# Side-chain preferences of a nanobody against a DUF3892 protein

The surface covered by the nanobody (VHH) is formed by several β-strands, the N-terminus and an adjoining loop of the target, a DUF3892 domain-containing protein from Comamonadaceae. All structures and binding effects described here are computed, and none has been measured.

Target sequence: MTLSVQIHYVNKVPRTDIHHSIKSVGGRNPDGKIWKLDLANAVAKALDATYRFYVSTGGKSVWVSVVKSASGHLYLKTDADSLNVNNLLSLPEFP

Starting nanobody: EVQLVESGGGLVQPGGSLRLSCAASGYSISTLNMGWYRQAPGKGREFVAAINYNGITNYADSVKGRFTISRDNSKNTVYLQMNSLRAEDTAVYYCAAKRGVGDDFRYWGQGTQVTVSS

Backbone model:
């Protein structure tokens, strides 16, 4: 089953390359439990269609896609982003 | 214990329509991710459509624009409206339920046969 999965949280590290600043993503399952996936695992699950990630802000939902940087690094980016701004970076850290 | 029972399958001509139902019992679907799979003879089980607990839908490319998944939480039921049916849509259709990421809460229905034949 391809699940539509909301990302609620990101774990970030300080980086000069913003495409490498997200270390992991996570969210809250309906039973209240928090799940966490390292970036590599999240990318793999998006590519194999196990999950289709989205974010919700201001009552609006936006899909998240796998994107390849100029250096060949695969990362996650919201589809509504313009000028390569990644709205995932605006999500809160894990509680 | 969740039980899922599919209904609404049958024989239909190409271009026709069917509406499948998946009635759930033993658990509220309001907190579940619900979906439809299908399996034709001699093939593996193929994803068709899913709707998460927030109502966000996903479709296999082969059914986009023709099939619509919906849920009615007050009736504890999920539907699959199938329009513009083709011979390649012939399969047993299974309802499925899953709770979330990293969760092994997963249930399957027994299936309902859909046959598209001229």
């Amino acid at each position: 089953m391809t699940l539509s999965v909301q990302i609620h949280y990101v774990n970030k590290v300080p980086r000069t390359d913003i495409h490498h600043s997200i270390k992991s993503v996570g969210g809250r399952n309906p039973d209240g439990k928090i799940w966490k996936l390292d970036l590599a695992n999240a990318v793999a699950k998006a590519l194999d269609a196990t999950y289709r990630f989205y974010v919700s802000t201001g009552g609006k939902s936006v899909w998240v896609s796998v994107v390849k940087s100029a250096s060949g690094h695969l990362y996650l980016k919201t589809d509504a982003d313009s000028l390569n701004v990644n709205n995932l970076l605006s999500l809160p850290e894990f509680p | 214990e969740v039980q899922l029972v599919e209904s609404g399958g049958g024989l239909v001509q190409p271009g026709g329509s069917l509406r499948l139902s998946c009635a759930a019992s033993g658990y509220s679907i309001s907190t579940l991710n619900m979906g439809w799979y299908r399996q034709a003879p001699g093939k593996g089980r193929e994803f068709v459509a899913a709707i998460n607990y927030n109502g966000i839908t996903n479709y296999a490319d082969s059914v986009k624009g023709r099939f619509t998944i919906s849920r009615d939480n007050s009736k504890n039921t999920v539907y699959l409206q199938m329009n513009s049916l083709r011979a390649e849509d012939t399969a047993v259709y299974y309802c499925a339920a899953k709770r979330g990421v990293g969760d092994d809460f997963r249930y399957w229905g027994q299936g309902t046969q859909v046959t598209v034949s001229s």

Numbering is sequential along each chain, with no antibody scheme applied. Target residues are marked as such; all others belong to the nanobody. At the outset, the framework meets the target's N-terminus, CDR2 lies against target S4, Y54 and W63, and CDR3 reaches target V5, W35, Y51 and the loop holding P30 and D31. Each variant is built on and compared with the template, the best design up to that point.

## CDR2 and the strand surface

Variant 1, N54D/N58V, replaces two CDR2 asparagines: N54 hydrogen-bonds to target Y54, and N58 to target S4 and R52. The pair is predicted to stabilize the complex and becomes the template. The nanobody shifts, leaving D54 without a steady partner and V58 against target Y54, S61 and W63. A small hydrophobic group plausibly suits those aromatic rings, although the two swaps cannot be separated.

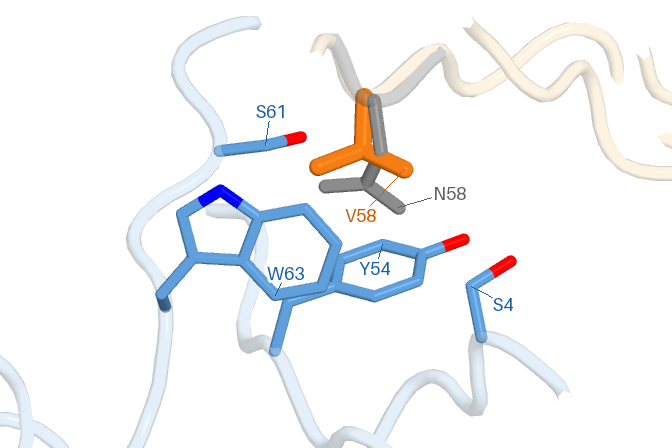
N58V near target S4, Y54, S61 and W63, with the old side chain gray, the new one orange and target residues blue. Dashes in these pictures mark polar contacts in a single prediction; only those that persist from model to model count as bonds in the text.

Variant 2 is Y53L/Y59F/R99D. Y53 rests on target P30, the Y59 backbone bonds to target W63, and R99 in CDR3 touches target P30 and D31. The predicted effect is strongly negative, and no reliable pose emerges. Aspartate at 99 would face the like charge of target D31, which may contribute.

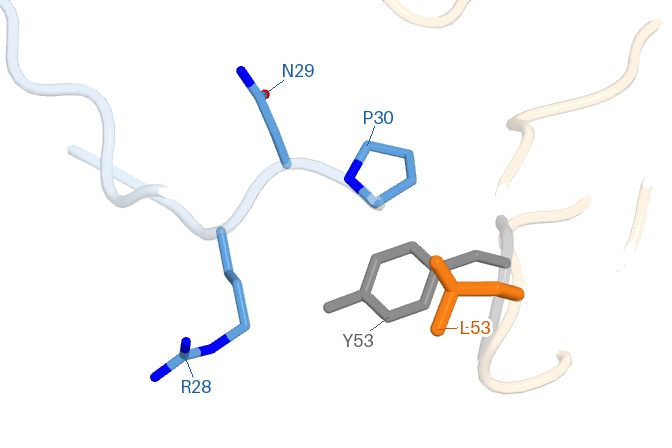
Y53L superposed on the template's pose, beside target R28, N29 and P30.

Variant 3, V58F/R99M/V101L, alters V58 on the aromatic patch, R99 at the loop, and V101, which contacts target V5, W35 and Y51 and bonds through its backbone to target N29. It is much less likely to bind, by the model, which cannot place it with confidence. Enlarging both valines may crowd their sites, and methionine removes the charge facing target D31.

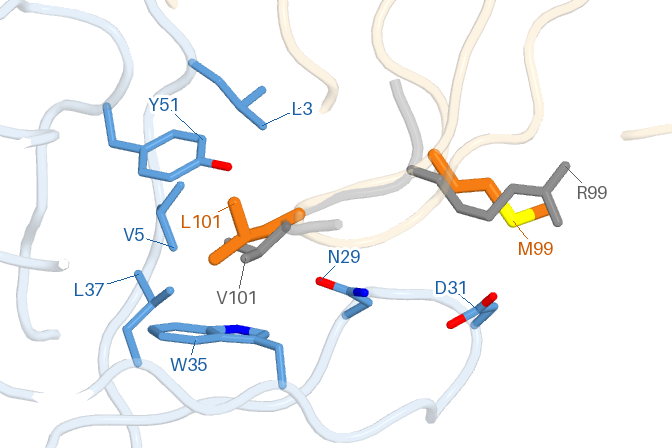
V101L and R99M among target V5, N29, D31, W35 and Y51.

## CDR1, CDR2 and the neighboring CDR3 residues

In variant 4, L32M/N33Y/Y59F, the CDR1 residue L32 grazes target P30, N33 lies against it, and Y59 supplies the backbone bond to target W63. These swaps are expected to hurt badly. The pose is uncertain; a tyrosine ring at 33 may be too bulky, but contacts cannot confirm this.

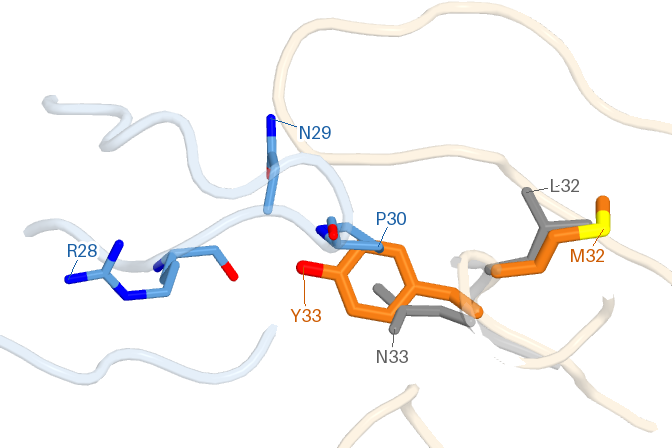
N33Y and L32M superposed on the template's pose, near target R28, N29 and P30.

Variant 5 carries I56L/V58T/R99N. I56 only brushes target Q6, Y54, S56 and S61, while V58 covers the aromatic patch and R99 meets the loop. The set is predicted to be highly damaging, with no dependable placement. Threonine keeps valine's shape but brings a hydroxyl to the rings, and asparagine lacks arginine's reach and charge; either could matter.

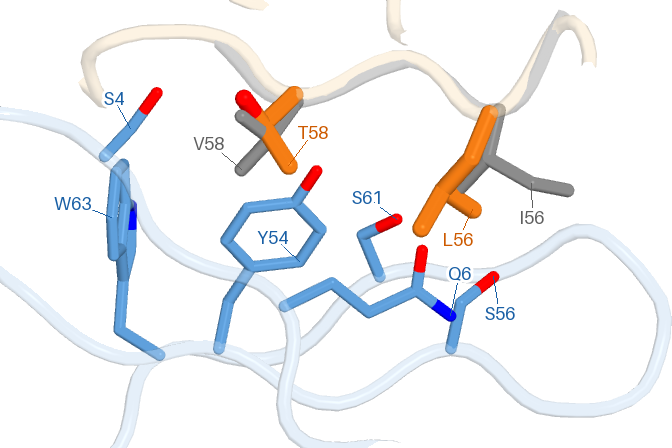
V58T and I56L superposed on the template's pose, by target Y54, S61 and W63.

Variant 6, N33M/I56S/K98W, changes N33 at target P30, the loosely engaged I56, and K98, which touches target L3. The combination is predicted to be advantageous and is carried forward. M33 contacts target S4 and Y54, and S56 hydrogen-bonds to target Q6 and Y54. W98 lies on target L3 and S4 and bonds to the latter's backbone, a likely benefit of a broad ring bearing its own hydrogen-bond donor. Y53 also gains a bond to the target R28 backbone, so the credit cannot be assigned to one swap.

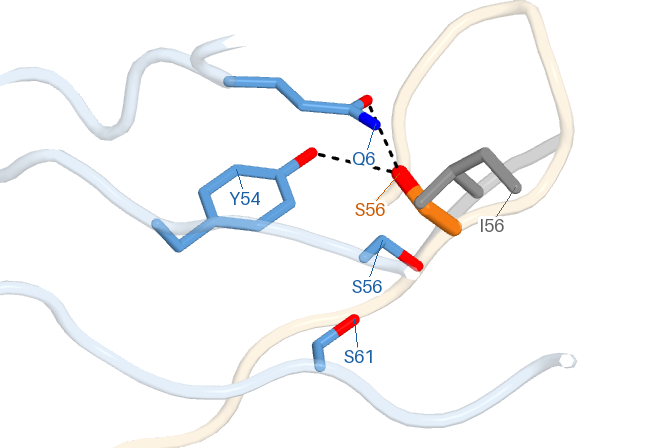
I56S beside target Q6, Y54, S56 and S61.

## The target loop and the CDR3 site

Variant 7 is Y53L/D103Y. Y53 covers target R28 and P30 and bonds to the R28 backbone, whereas D103 in CDR3 sits near the like-charged target D31. The predicted effect is negative. Y103 hydrogen-bonds to target D31 and R99 forms a salt bridge there, but L53 retains only target P30, and M33 leaves target S4 and Y54 for that proline. Relieving an apparent repulsion does not ensure a net gain.

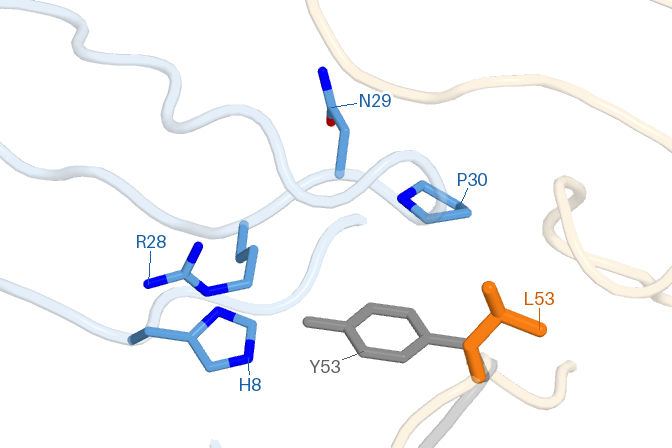
Y53L near target H8, R28, N29 and P30.

Variant 8, Y53F/V58L/G100P, removes the hydroxyl of Y53 by target R28, lengthens V58 on target Y54 and W63, and replaces G100, which skims target V5, N29 and Y51. It is predicted to destabilize the complex severely. The nanobody adopts a different pose, with F53 and P100 on target P30, the P100 backbone bonded to target Y51, and L58 at target M1. Proline may restrict a CDR3 conformation that glycine permits.

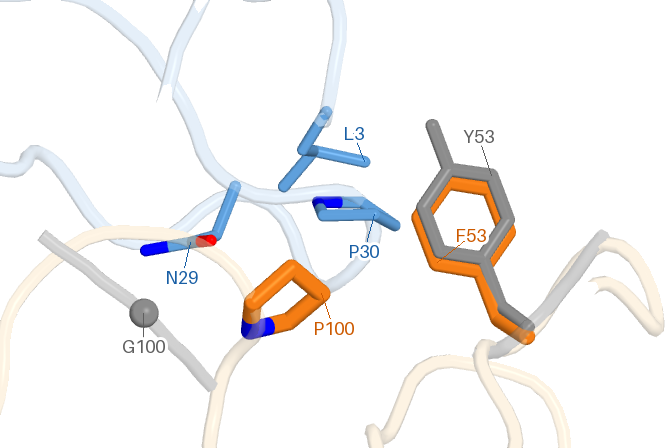
Y53F and G100P near target L3, N29 and P30, with the template superposed on the new pose.

Variant 9 is N52M/V58Y/V101Y. N52 in CDR2 hydrogen-bonds to target Q6, V58 sits on the aromatic patch, and V101 nestles among target V5, W35, L37 and Y51. Binding becomes far less likely, by the model, and no convincing pose is found. Methionine cannot reproduce the amide's bond, and the tyrosines probably overfill sites that accommodate valine.

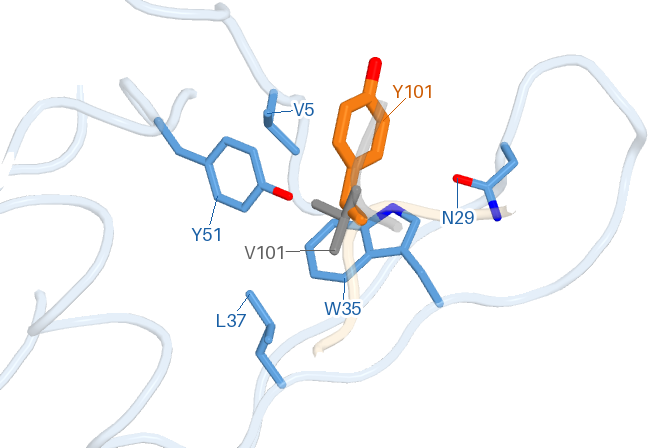
V101Y among target V5, N29, W35, L37 and Y51.

## The strand running through target S4 and Q6

Variant 10, N52G/S56A/Y59M, alters N52 and S56, both bonded to target Q6 and the latter also to target Y54, along with Y59 at target W63. The swaps are expected to hurt. G52 and A56 make only glancing contact, while M59 preserves the backbone bond. Losing the polar links at 52 and 56 together is a plausible cause.

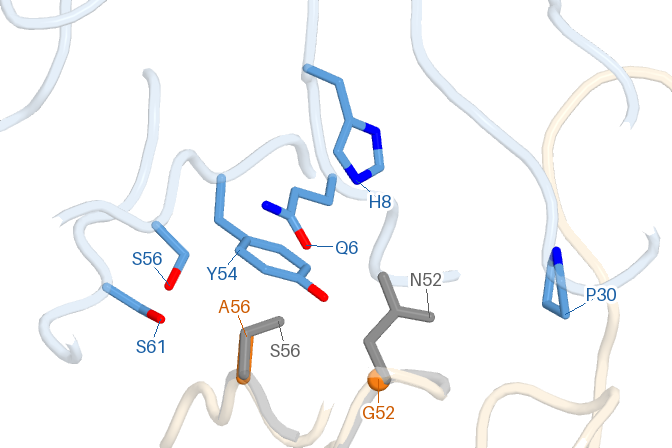
S56A and N52G near target Q6, Y54, S56 and S61.

Variant 11, N52V/V58F/W98I, replaces the amide bonded to target Q6, the valine on target Y54 and W63, and the tryptophan on target L3 and S4. A large destabilization is predicted, and the placement is unreliable. Neither V52 nor I98 can form a side-chain hydrogen bond, suggesting that hydrophobicity alone is insufficient along this strand.

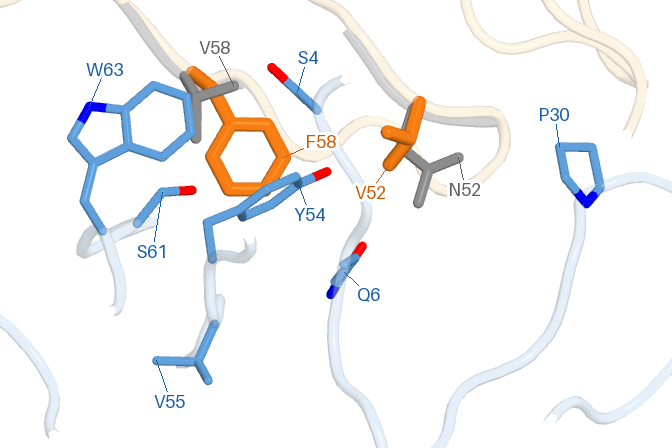
V58F and N52V superposed on the template's pose, near target Q6, Y54 and W63.

Variant 12, N52S/W98R, again changes the partners of target Q6 and of target L3 and S4. It is predicted to be very damaging and yields no trustworthy pose. Both replacements can donate hydrogen bonds, but serine may be too short, and arginine lacks tryptophan's broad nonpolar face.

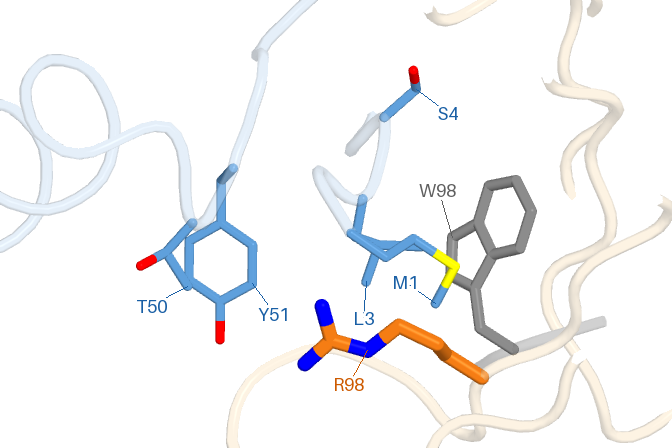
W98R near target M1, L3, S4 and Y51.

Variant 13, N52E/W98E/G100S, swaps those same two strand contacts and the glycine lightly touching target V5, N29 and Y51. The predicted effect is sharply negative, with the pose unresolved. Two added carboxylates would be costly to bury, and glutamate is probably a poor partner for target L3.

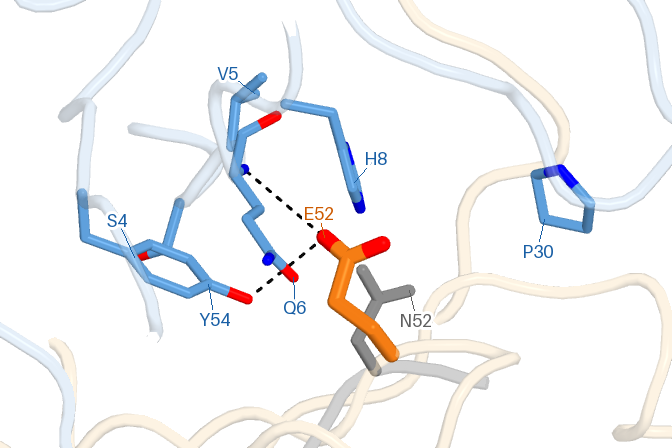
N52E among target S4, Q6, H8 and Y54.

## The rim around target P30 and D31

Variant 14 is T31L/R99T. T31 in CDR1 is at the fringe of target P30 and D31, and R99 lies against target D31. The pair is expected to hurt greatly. In a different pose, L31 contacts target Y54 and W63 and bonds through its backbone to target S4, while T99 meets target P30. Leucine may favor a competing arrangement once the arginine is gone.

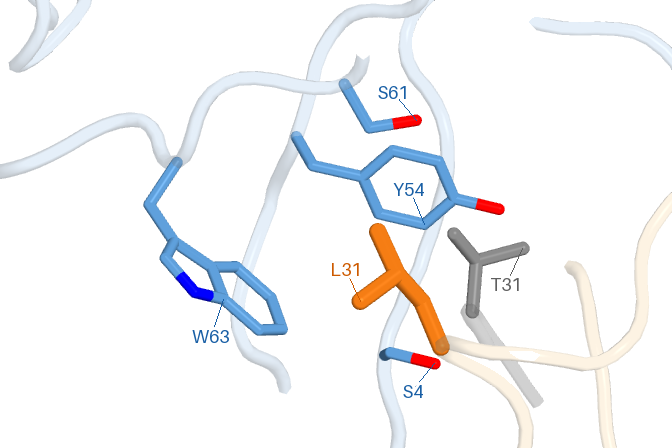
T31L near target S4, Y54, S61 and W63, with the template superposed on the new pose.

Variant 15, Y59K/V101P/D103N, involves the backbone link to target W63, the valine bonded to target N29, and the aspartate near target D31. It is far less likely to bind, by the model, and its position is uncertain. Proline has no backbone NH and constrains the loop, which could disrupt the contacts at 101.

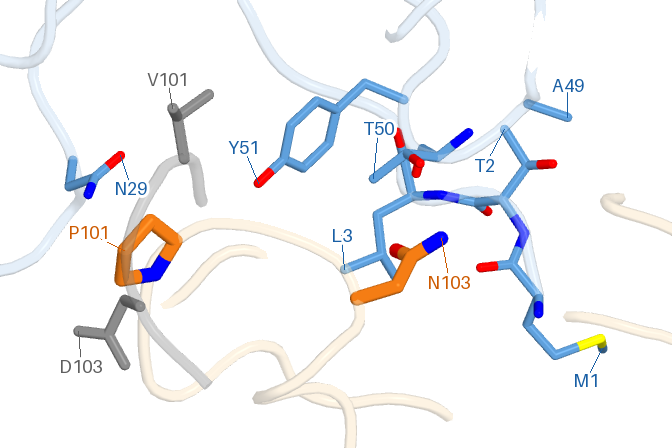
V101P and D103N superposed on the template's pose, near target L3, N29 and Y51.

Variant 16 is M33N/Y53S/S56I. M33 contacts target S4 and Y54, Y53 engages target R28 and P30, and S56 bonds to target Q6 and Y54. The swaps are expected to help, and this variant becomes the template. N33 and S53 both touch target P30, while I56 is only loosely engaged. Contacts do not explain the gain, since hydrogen bonds are lost. With 33 and 56 back to their starting residues, M33, S56 and the bond to target R28 all appear dispensable in this setting.

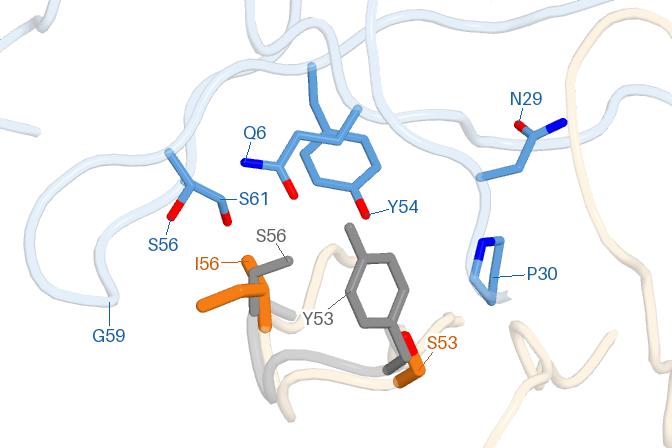
S56I and Y53S near target Q6, P30, Y54 and S61.

Variant 17, T31F/A50T/S53M, enlarges T31 at the loop's edge, A50 in CDR2, just within reach of target S4, and S53 on target P30. It is predicted to destabilize the complex. F31 stays peripheral, T50 meets target S4, and M53 spans target R28 and P30. The added contacts do not account for the loss, though the rim may prefer small side chains.

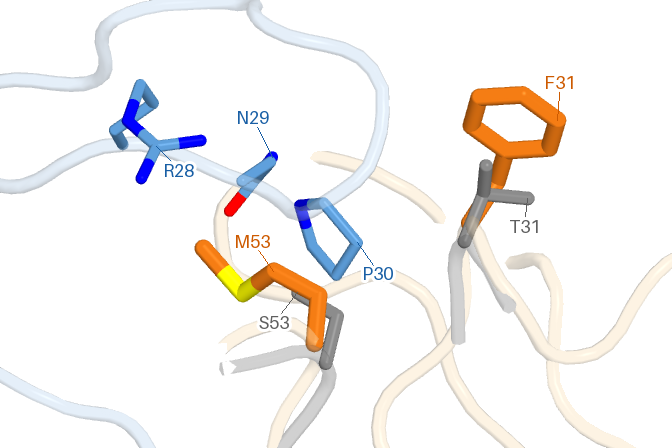
S53M and T31F beside target R28, N29 and P30.

## The aromatic patch and CDR3

Variant 18 carries V58A/W98R/R99E. V58 lies on target Y54 and W63, W98 on target L3 and S4, and R99 forms a salt bridge with target D31. The set is predicted to be severely damaging, and no credible pose results. Charge reversal opposite target D31 and loss of the tryptophan ring are both plausible causes.

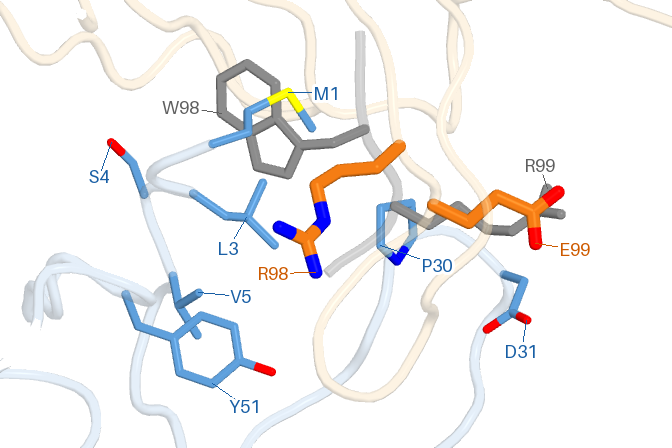
W98R and R99E near target L3, S4, P30 and D31.

Variant 19, N33T/V58A/G102Y, changes N33 on target P30, V58 on the aromatic patch, and G102, whose backbone bonds to target Y51. The predicted effect is negative. Y102 keeps that bond, reaches target W35 and L37, and bonds to the target K36 backbone. T33, however, scarcely meets target P30, and A58 touches the same rings with less surface, which may outweigh the additions.

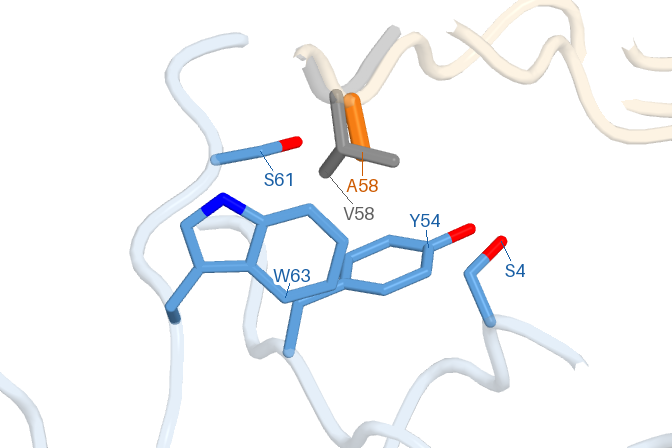
V58A near target S4, Y54, S61 and W63.

## The interface as a whole

The best design is variant 16, which differs from the start by Y53S/N54D/N58V/K98W. It is much more likely to bind than the starting nanobody, by the model, and its interface is predicted with confidence.

Final nanobody: EVQLVESGGGLVQPGGSLRLSCAASGYSISTLNMGWYRQAPGKGREFVAAINSDGITVYADSVKGRFTISRDNSKNTVYLQMNSLRAEDTAVYYCAAWRGVGDDFRYWGQGTQVTVSS

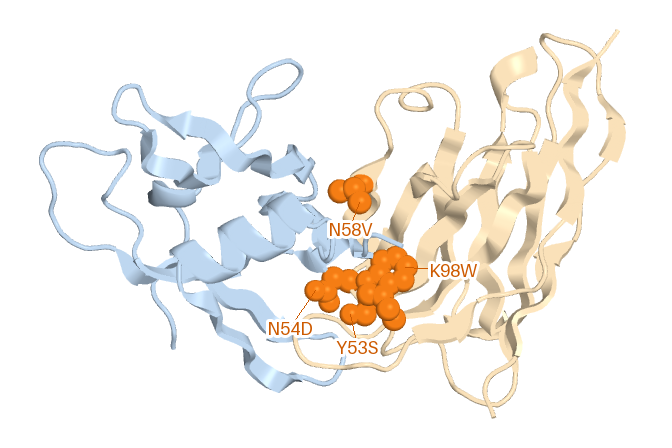
The final complex, with the target pale blue, the nanobody pale orange and side chains that differ from the start as orange spheres.

Because swaps always occur in groups, preferences at single positions are inferences. The predictions favor compact hydrophobic side chains at two sites: V58 on target Y54 and W63, and V101 among target V5, W35, L37 and Y51. Between them, they favor tryptophan at 98, covering target L3 and S4 while bonding to the backbone. The preferred polar partners are N52, bonded to target Q6 and Y54, and R99, paired with target D31. Small polar residues at 33 and 53 suffice against target P30.

Backbone bonds from T57, Y59, V101 and G102 to target S61, W63, N29 and Y51, respectively, complete the modelled interface, with framework residues Y37, R45 and W108 around target M1. The predictions disfavor variants that resize either valine, replace N52, W98 or R99, or put proline at 100 or 101. Nor do they reward extra bulk at the rim merely because it adds contacts.